# Fitting a minibinder to a charged helical face of rubrerythrin

This site on rubrerythrin from Bacillota sets isoleucine, methionine and aromatic side chains among lysines, arginines and acidic residues. A binder has to cover the nonpolar surface while leaving the nearby charges either paired or in contact with water.

Target sequence: MASQKLLDLIIEAMKDERHDRKKYKLMMEMTKSDLVRNQIRFAYIDEGIHYKMFRQIYFELTGKWIDVVRPPVKLAPTLIGNVKTSIDGELAAVEMYREIRSMLTLRSQRDRLFRIITDEQEHATRFVYVYSILK

Starting minibinder, 67 residues: QDFDNMPPEEMRAFARAFLEELLAEDDGDPFFDSLILEFMRDGLKEAPRNPNDFFSRLYDLGRRRLQ

The predicted pose of the binder on its target:
Amino acid sequence: MASQKLLDLIIEAMKDERHDRKKYKLMMEMTKSDLVRNQIRFAYIDEGIHYKMFRQIYFELTGKWIDVVRPPVKLAPTLIGNVKTSIDGELAAVEMYREIRSMLTLRSQRDRLFRIITDEQEHATRFVYVYSILK
Amino acid sequence: QDFDNMPPEEMRAFARAFLEELLAEDDGDPFFDSLILEFMRDGLKEAPRNPNDFFSRLYDLGRRRLQ
């Protein structure tokens, strides 16, 4: 039986993923560089998939489908400012998602979380690369 | 229900339902939508072996399209 803490963390993850997907969509509009835009697009695509993956895991644990209201997105004035806060956000997500994974028992759920966790590390790496281009 | 060991038809239905949910996004992105539609058209001809296999194929498609 899934704990309330696990379910609350999954809901928080869903909010974070939906927030970041919108943020990254807006960030892609802040650059004329195809190279920079494509780095951001890797993260944008993944966040949409992650939202639905967490939503599916919630259903597997509870038998209920749920969606979340997207938290408001607050952009910094510049693309580089948003890249810097996105690095911090992606790395914070790694730690929260490791906690979620530690509470999952099915192999397929744990493997899906491992994929999500490594994606968040990849996103942070891509944003550091973008920072190096923009600085 | 054993998500680690679905029969092929259940696995194909899982994958299709997941992809249909991705297309139901409210902010629409032509690149993203074309990726999902391509996977629905071509990528489910062989049923995924398990959910992890499905996600690996989906990510592989996305990476090819961005390169």

Every structure, and every judgment of whether a replacement helped, hurt or preserved binding, was computed rather than measured. Each trial altered the incumbent, meaning the best design so far, and was compared with it.

## Trial 1: L22Y

Leu22, in the binder's first helix, lay against the target's Ile49 and Lys52. Tyrosine was predicted to be tolerated but no better, so leucine stayed. The ring kept those partners and reached target Gly48, while the residue also hydrogen-bonded to the backbone of target Ile45. Lost packing elsewhere, including binder Phe18 against target Met53, may have offset these additions.

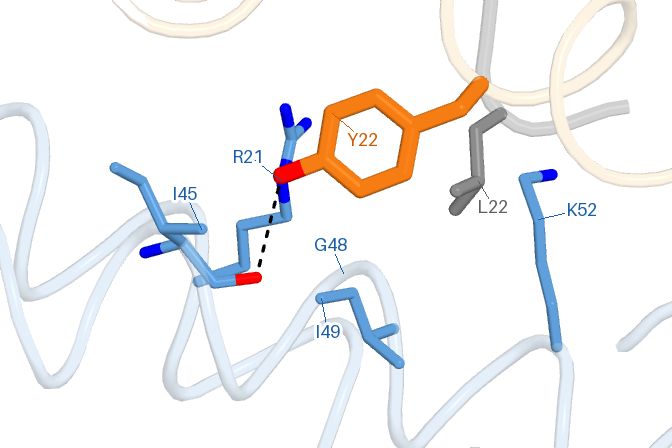
L22Y with target Ile45, Gly48, Ile49 and Lys52, showing the old side chain in gray, the new one in orange and target residues in blue. Here and below, any dashes link polar atoms that lie close in one sampled model; the description keeps to bonds found in a majority of the models.

## Trial 2: D29Q

Asp29, in the loop before the binder's second helix, formed salt bridges with target Lys25 and Arg41 and rested on Tyr44. The glutamine variant ranked far lower and was dropped. It could not be placed reliably on the target. Glutamine is longer and neutral, so the loss of charge pairing is a plausible cause.

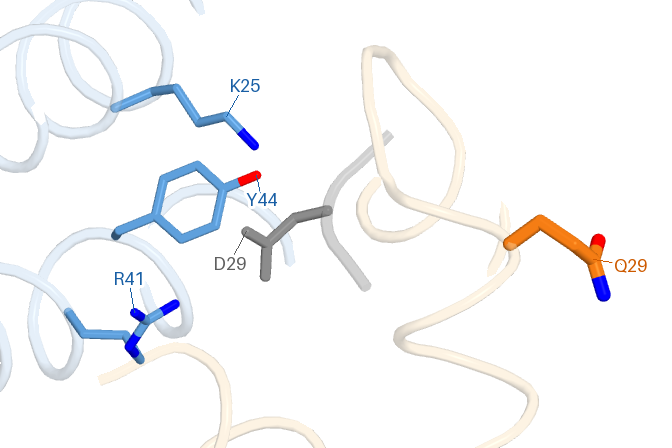
D29Q laid onto the incumbent's pose, with target Lys25, Arg41 and Tyr44.

## Trial 3: L66V

Near the end of the binder's third helix, Leu66 touched target Arg41, Phe42 and Ile45. Valine ranked about level and was not adopted. It gave up Ile45 but met target Asn38 through packing and a backbone hydrogen bond, apparently an even exchange.

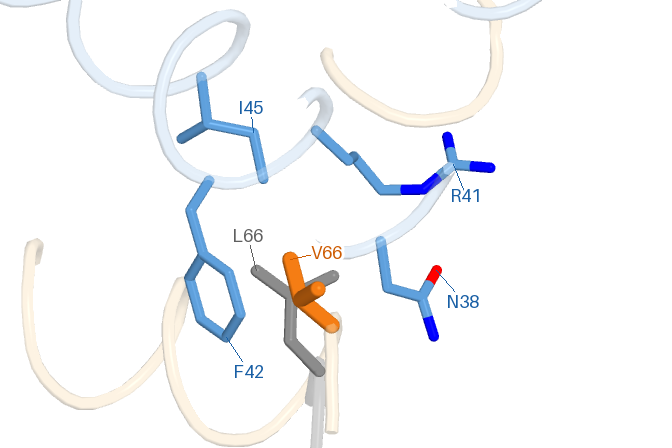
L66V beside target Asn38, Arg41, Phe42 and Ile45.

## Trial 4: D29I

This replacement put isoleucine where the binder's Asp29 paired with target Lys25 and Arg41 beside Tyr44. The calculation strongly disfavored it, and aspartate remained. No dependable bound arrangement emerged. A branched hydrocarbon cannot balance positive charges, which probably made it a poor neighbor for these residues.

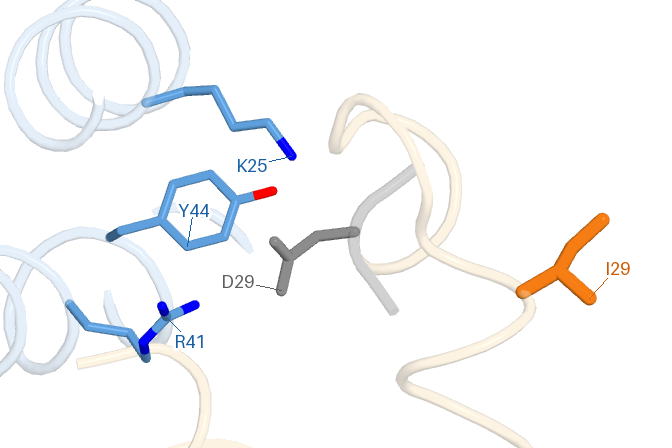
D29I superimposed on the incumbent's pose, near target Lys25, Arg41 and Tyr44.

## Trial 5: F14E

Phe14, in the binder's first helix, leaned on target Gln56. Glutamate left predicted binding about the same, and the incumbent stood. The new side chain only grazed Gln56, while binder Phe3 picked up contact with that residue. The ring at position 14 therefore seemed dispensable.

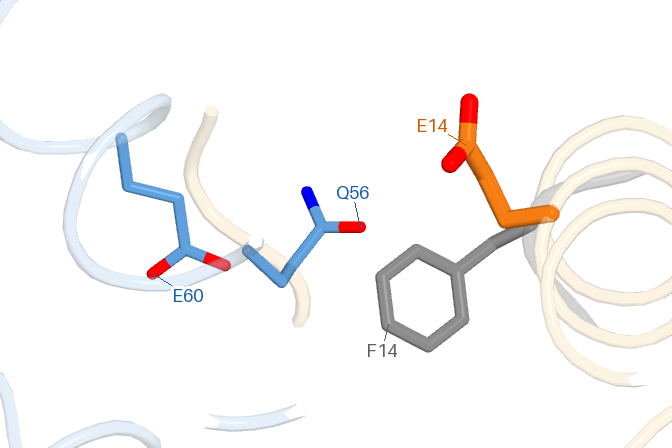
F14E with target Gln56 and Glu60.

## Trial 6: L58M

Leu58, in the binder's third helix, sat against target Ile49. Methionine was predicted to be tolerated, without a gain that would carry it forward. It contacted the same isoleucine, suggesting that either nonpolar side chain could cover this spot.

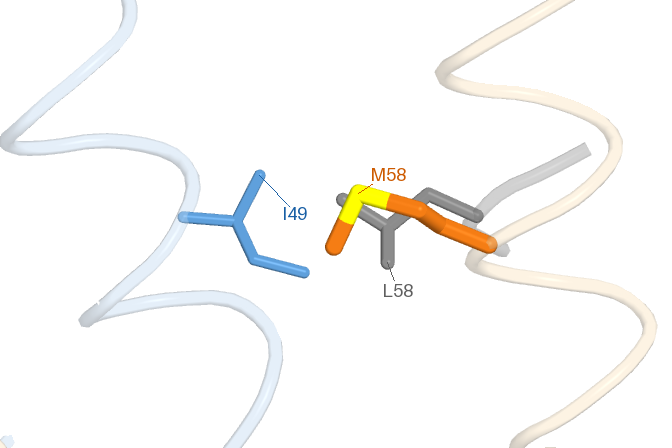
L58M next to target Ile49.

## Trial 7: F31W

In the binder's second helix, Phe31 covered target Arg41 and Ile45. The tryptophan variant ranked alongside the incumbent, so phenylalanine was retained. The larger ring found the same partners and seemingly added little useful surface. A new salt bridge from binder Glu25 to target Arg18 brought no evident advantage.

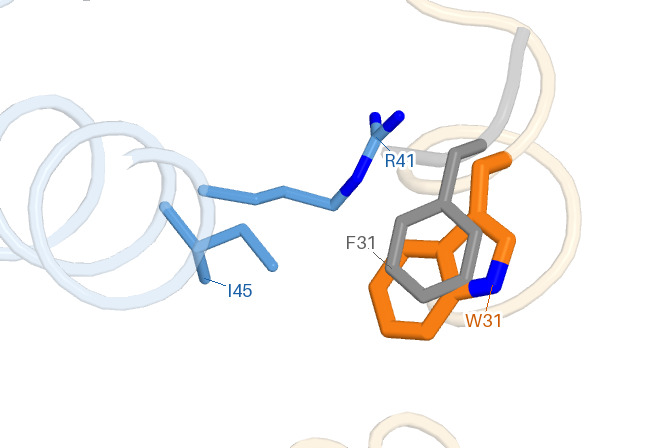
F31W with target Arg41 and Ile45.

## Trial 8: F18I

Phe18, in the binder's first helix, contacted target Ile49, Lys52 and Met53. Isoleucine was predicted to strengthen binding greatly, and this variant became the incumbent.

Of those partners, Ile18 kept only Lys52. Elsewhere, binder Asp29 gained packing against target Arg41 and a backbone hydrogen bond with Tyr44, and binder Pro51 met target Gln56. Other contacts disappeared, including that of binder Phe31 with target Ile45. The smaller side chain may have let the binder settle more comfortably, although the contacts alone do not explain so large a gain.

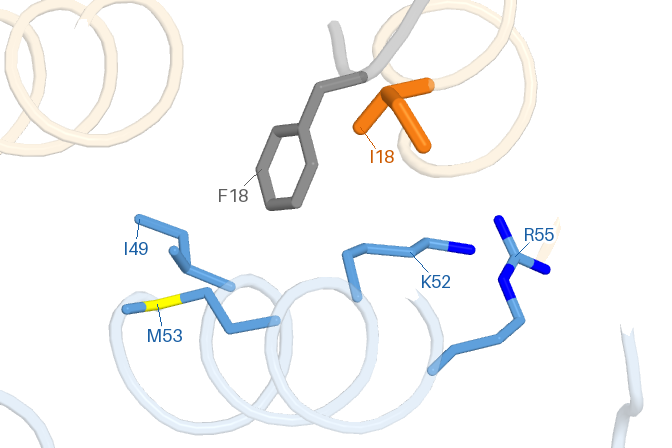
F18I among target Ile49, Lys52, Met53 and Arg55.

## Trial 9: E25S

With Ile18 in place, the binder's loop residue Glu25 formed salt bridges with target Arg21 and Lys52. Serine was predicted to be highly damaging and was discarded. It made only glancing contact with Arg21, probably lacking both the reach and the charge to engage these basic side chains.

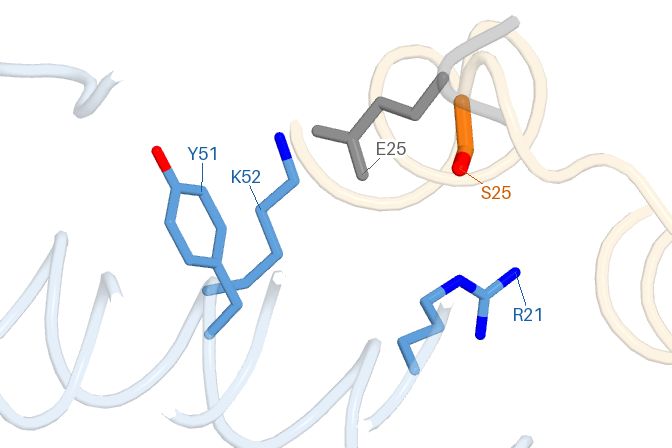
E25S with target Arg21, Tyr51 and Lys52.

## Trial 10: D29L

Binder Asp29 now lay against target Arg41 and Tyr44, with a salt bridge to the former and a backbone hydrogen bond to the latter. Leucine ranked far lower and was set aside, with no trustworthy model of its complex. Because leucine branches at the same carbon as aspartate, the result suggests that a roughly similar shape could not substitute for the carboxylate.

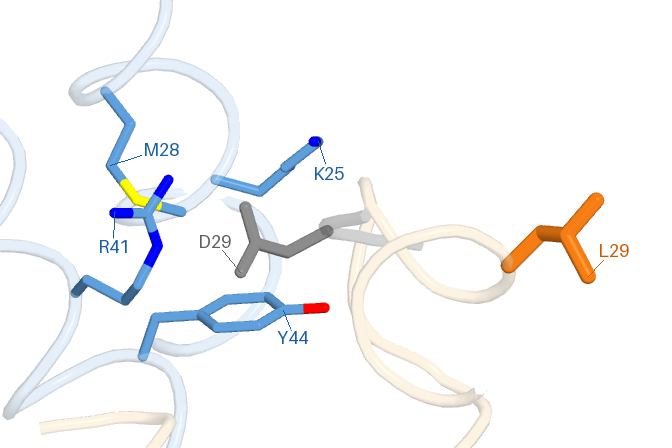
D29L overlaid on the incumbent's pose, with target Lys25, Met28, Arg41 and Tyr44.

## Trial 11: D29Q

Glutamine again replaced the binder aspartate that engaged target Arg41 and Tyr44, this time in the design carrying Ile18. It was predicted to destabilize the complex severely, and the incumbent held. The binder's placement was again uncertain. The improved first helix apparently could not compensate for removing this loop charge.

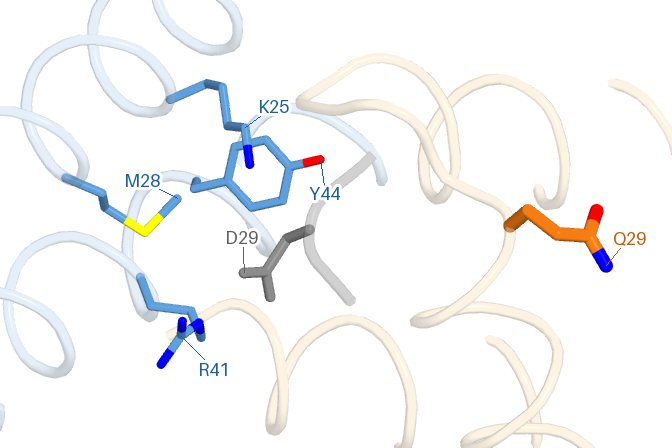
D29Q laid onto the incumbent's pose, beside target Lys25, Met28, Arg41 and Tyr44.

## Trial 12: F14R

The binder's Phe14 still rested on target Gln56. The calculation neither favored nor disfavored arginine, and phenylalanine stayed. Arg14 lay against target Trp65 instead. Since side chains of opposite charge were both tolerated here, this position probably contributed little specificity.

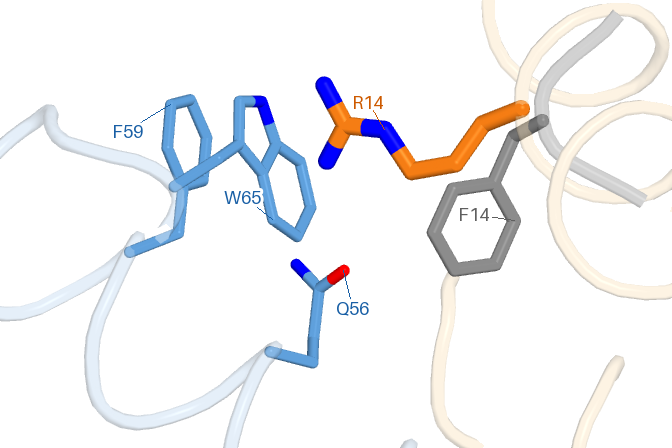
F14R near target Gln56, Phe59 and Trp65.

## Trial 13: F55V

From the binder's third helix, Phe55 reached target Lys52, Met53, Gln56 and Arg112. Valine was predicted to weaken binding sharply and was not kept. Its contacts could not be assigned with confidence. A short, branched side chain probably could not span the surface that the ring had covered, and valine is also less suited to helices.

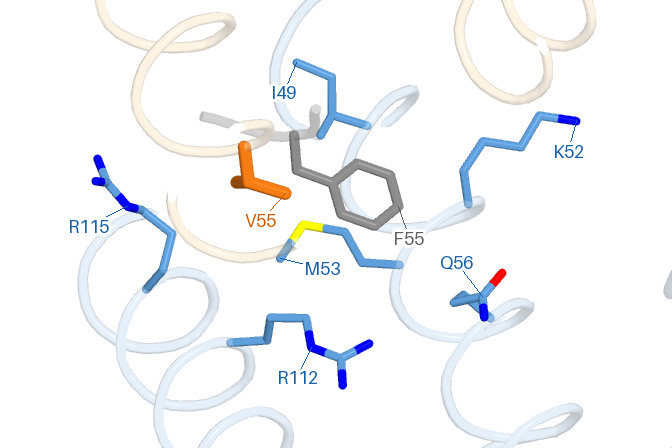
F55V among target Ile49, Lys52, Met53, Gln56, Arg112 and Arg115.

## Trial 14: Y59R

One turn along the same binder helix, Tyr59 touched target Ile49, Met53, Arg115 and Asp119 and hydrogen-bonded to His50 and Asp119. Arginine ranked far lower, leaving the incumbent unchanged, and gave no reliable binding geometry. Although target acids were nearby, a long cation may have been hard to accommodate between nonpolar residues and Arg115.

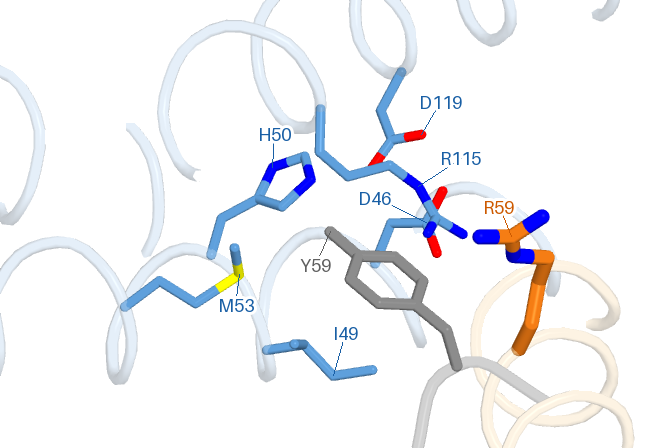
Y59R superimposed on the incumbent's pose, with target Ile49, His50, Met53, Arg115 and Asp119.

## Trial 15: D29A

Alanine trimmed binder Asp29, the partner of target Arg41 and Tyr44, to a methyl side chain. This replacement was heavily disfavored by the calculation and was dropped. The bound arrangement was unresolved. Excess bulk could hardly be responsible, so the missing carboxylate became the simplest explanation shared with glutamine, isoleucine and leucine.

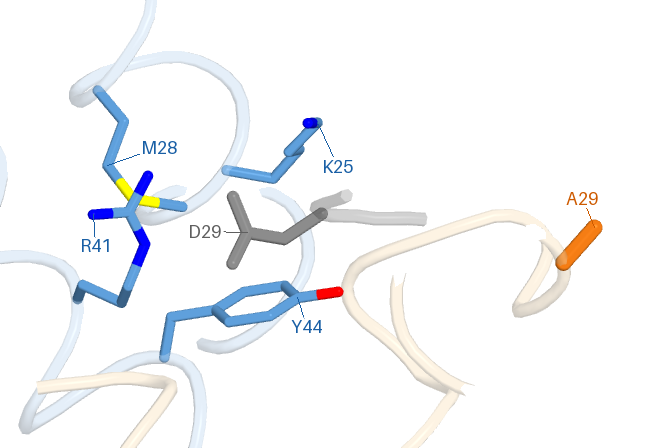
D29A overlaid on the incumbent's pose, near target Lys25, Met28, Arg41 and Tyr44.

## Trial 16: P30Y

Pro30, at the start of the binder's second helix, only brushed target Lys25. Tyrosine was predicted to be very damaging, so proline remained. The variant had no well-defined placement, and proline's sparse contacts do not explain the loss. Its constrained backbone may have helped start the helix and orient neighboring Asp29, or tyrosine may simply have been too large.

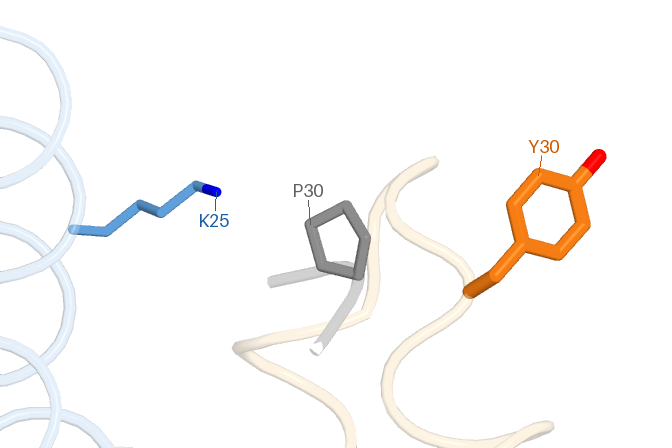
P30Y laid onto the incumbent's pose, beside target Lys25.

## Trial 17: Y59A

Alanine removed the ring of binder Tyr59, which contacted target Ile49, Met53 and Arg115 and made hydrogen bonds with His50 and Asp119. The variant ranked higher and became the incumbent, carrying F18I/Y59A.

Ala59 scarcely reached target Ile49 and Arg115. However, binder Phe31, Phe32 and Phe55 gained packing against target Ile45, Tyr44 and Ile49, respectively. Removing bulk may have let these rings seat better, a relief that the long, charged arginine would not have offered. Tyrosine's hydrogen bonds were apparently worth less than the model's picture suggested.

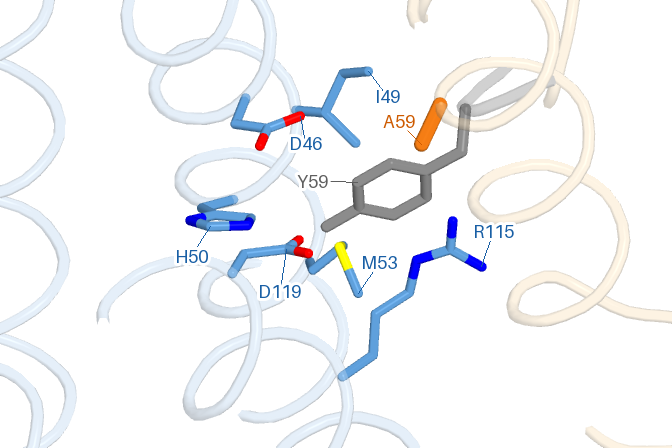
Y59A with target Asp46, Ile49, His50, Met53, Arg115 and Asp119.

## Trial 18: L22F

In the binder's first helix, Leu22 now touched target Gly48 and Lys52. Phenylalanine was predicted to be advantageous and was adopted. It kept those contacts and added target Ile49, although binder Glu25 lost its salt bridge to target Lys52.

Glycine leaves an open patch on a helix, which a flat ring may cover well. Tyrosine had reached the same patch without benefit, but before F18I/Y59A was present. Either its hydroxyl or the different surroundings could account for the contrast.

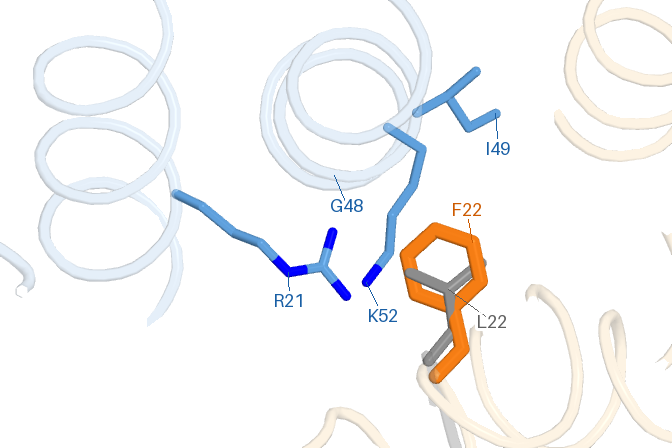
L22F beside target Arg21, Gly48, Ile49 and Lys52.

## The resulting design and what the target favors

The best design overall carried F18I/L22F/Y59A and ranked far higher than the start, with a confidently predicted interface.

Final sequence: QDFDNMPPEEMRAFARAILEEFLAEDDGDPFFDSLILEFMRDGLKEAPRNPNDFFSRLADLGRRRLQ

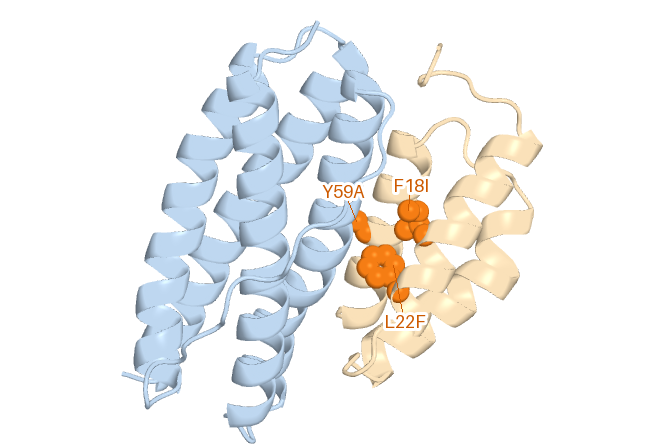
The whole final complex, with the target pale blue, the binder pale orange and the side chains that differ from the start as orange spheres.

The predictions favored an acidic binder loop facing the target's basic residues. In the final model, binder Asp29 paired with target Arg41, and binder Glu25 with target Arg21. Every neutral replacement tried at these positions was strongly disfavored. Binder Glu21, Asp27, Asp60 and Arg63 also formed salt bridges, but their importance was not tested.

Along the target helix running through Ile45, Ile49 and Met53, the calculation favored nonpolar side chains sized to their positions: phenylalanine at binder positions 22 and 55, the more compact isoleucine at 18, and alanine at 59. Binder positions 14, 31, 58 and 66 accepted the alternatives tried without improving, though only position 14 was tested with charged residues.

On these predictions, a binder for this site should keep its loop carboxylates and Pro30, cover target Gly48 and Ile49 with a nonpolar ring, and avoid shrinking Phe55 to valine, placing arginine at 59, or restoring the bulky rings at 18 and 59.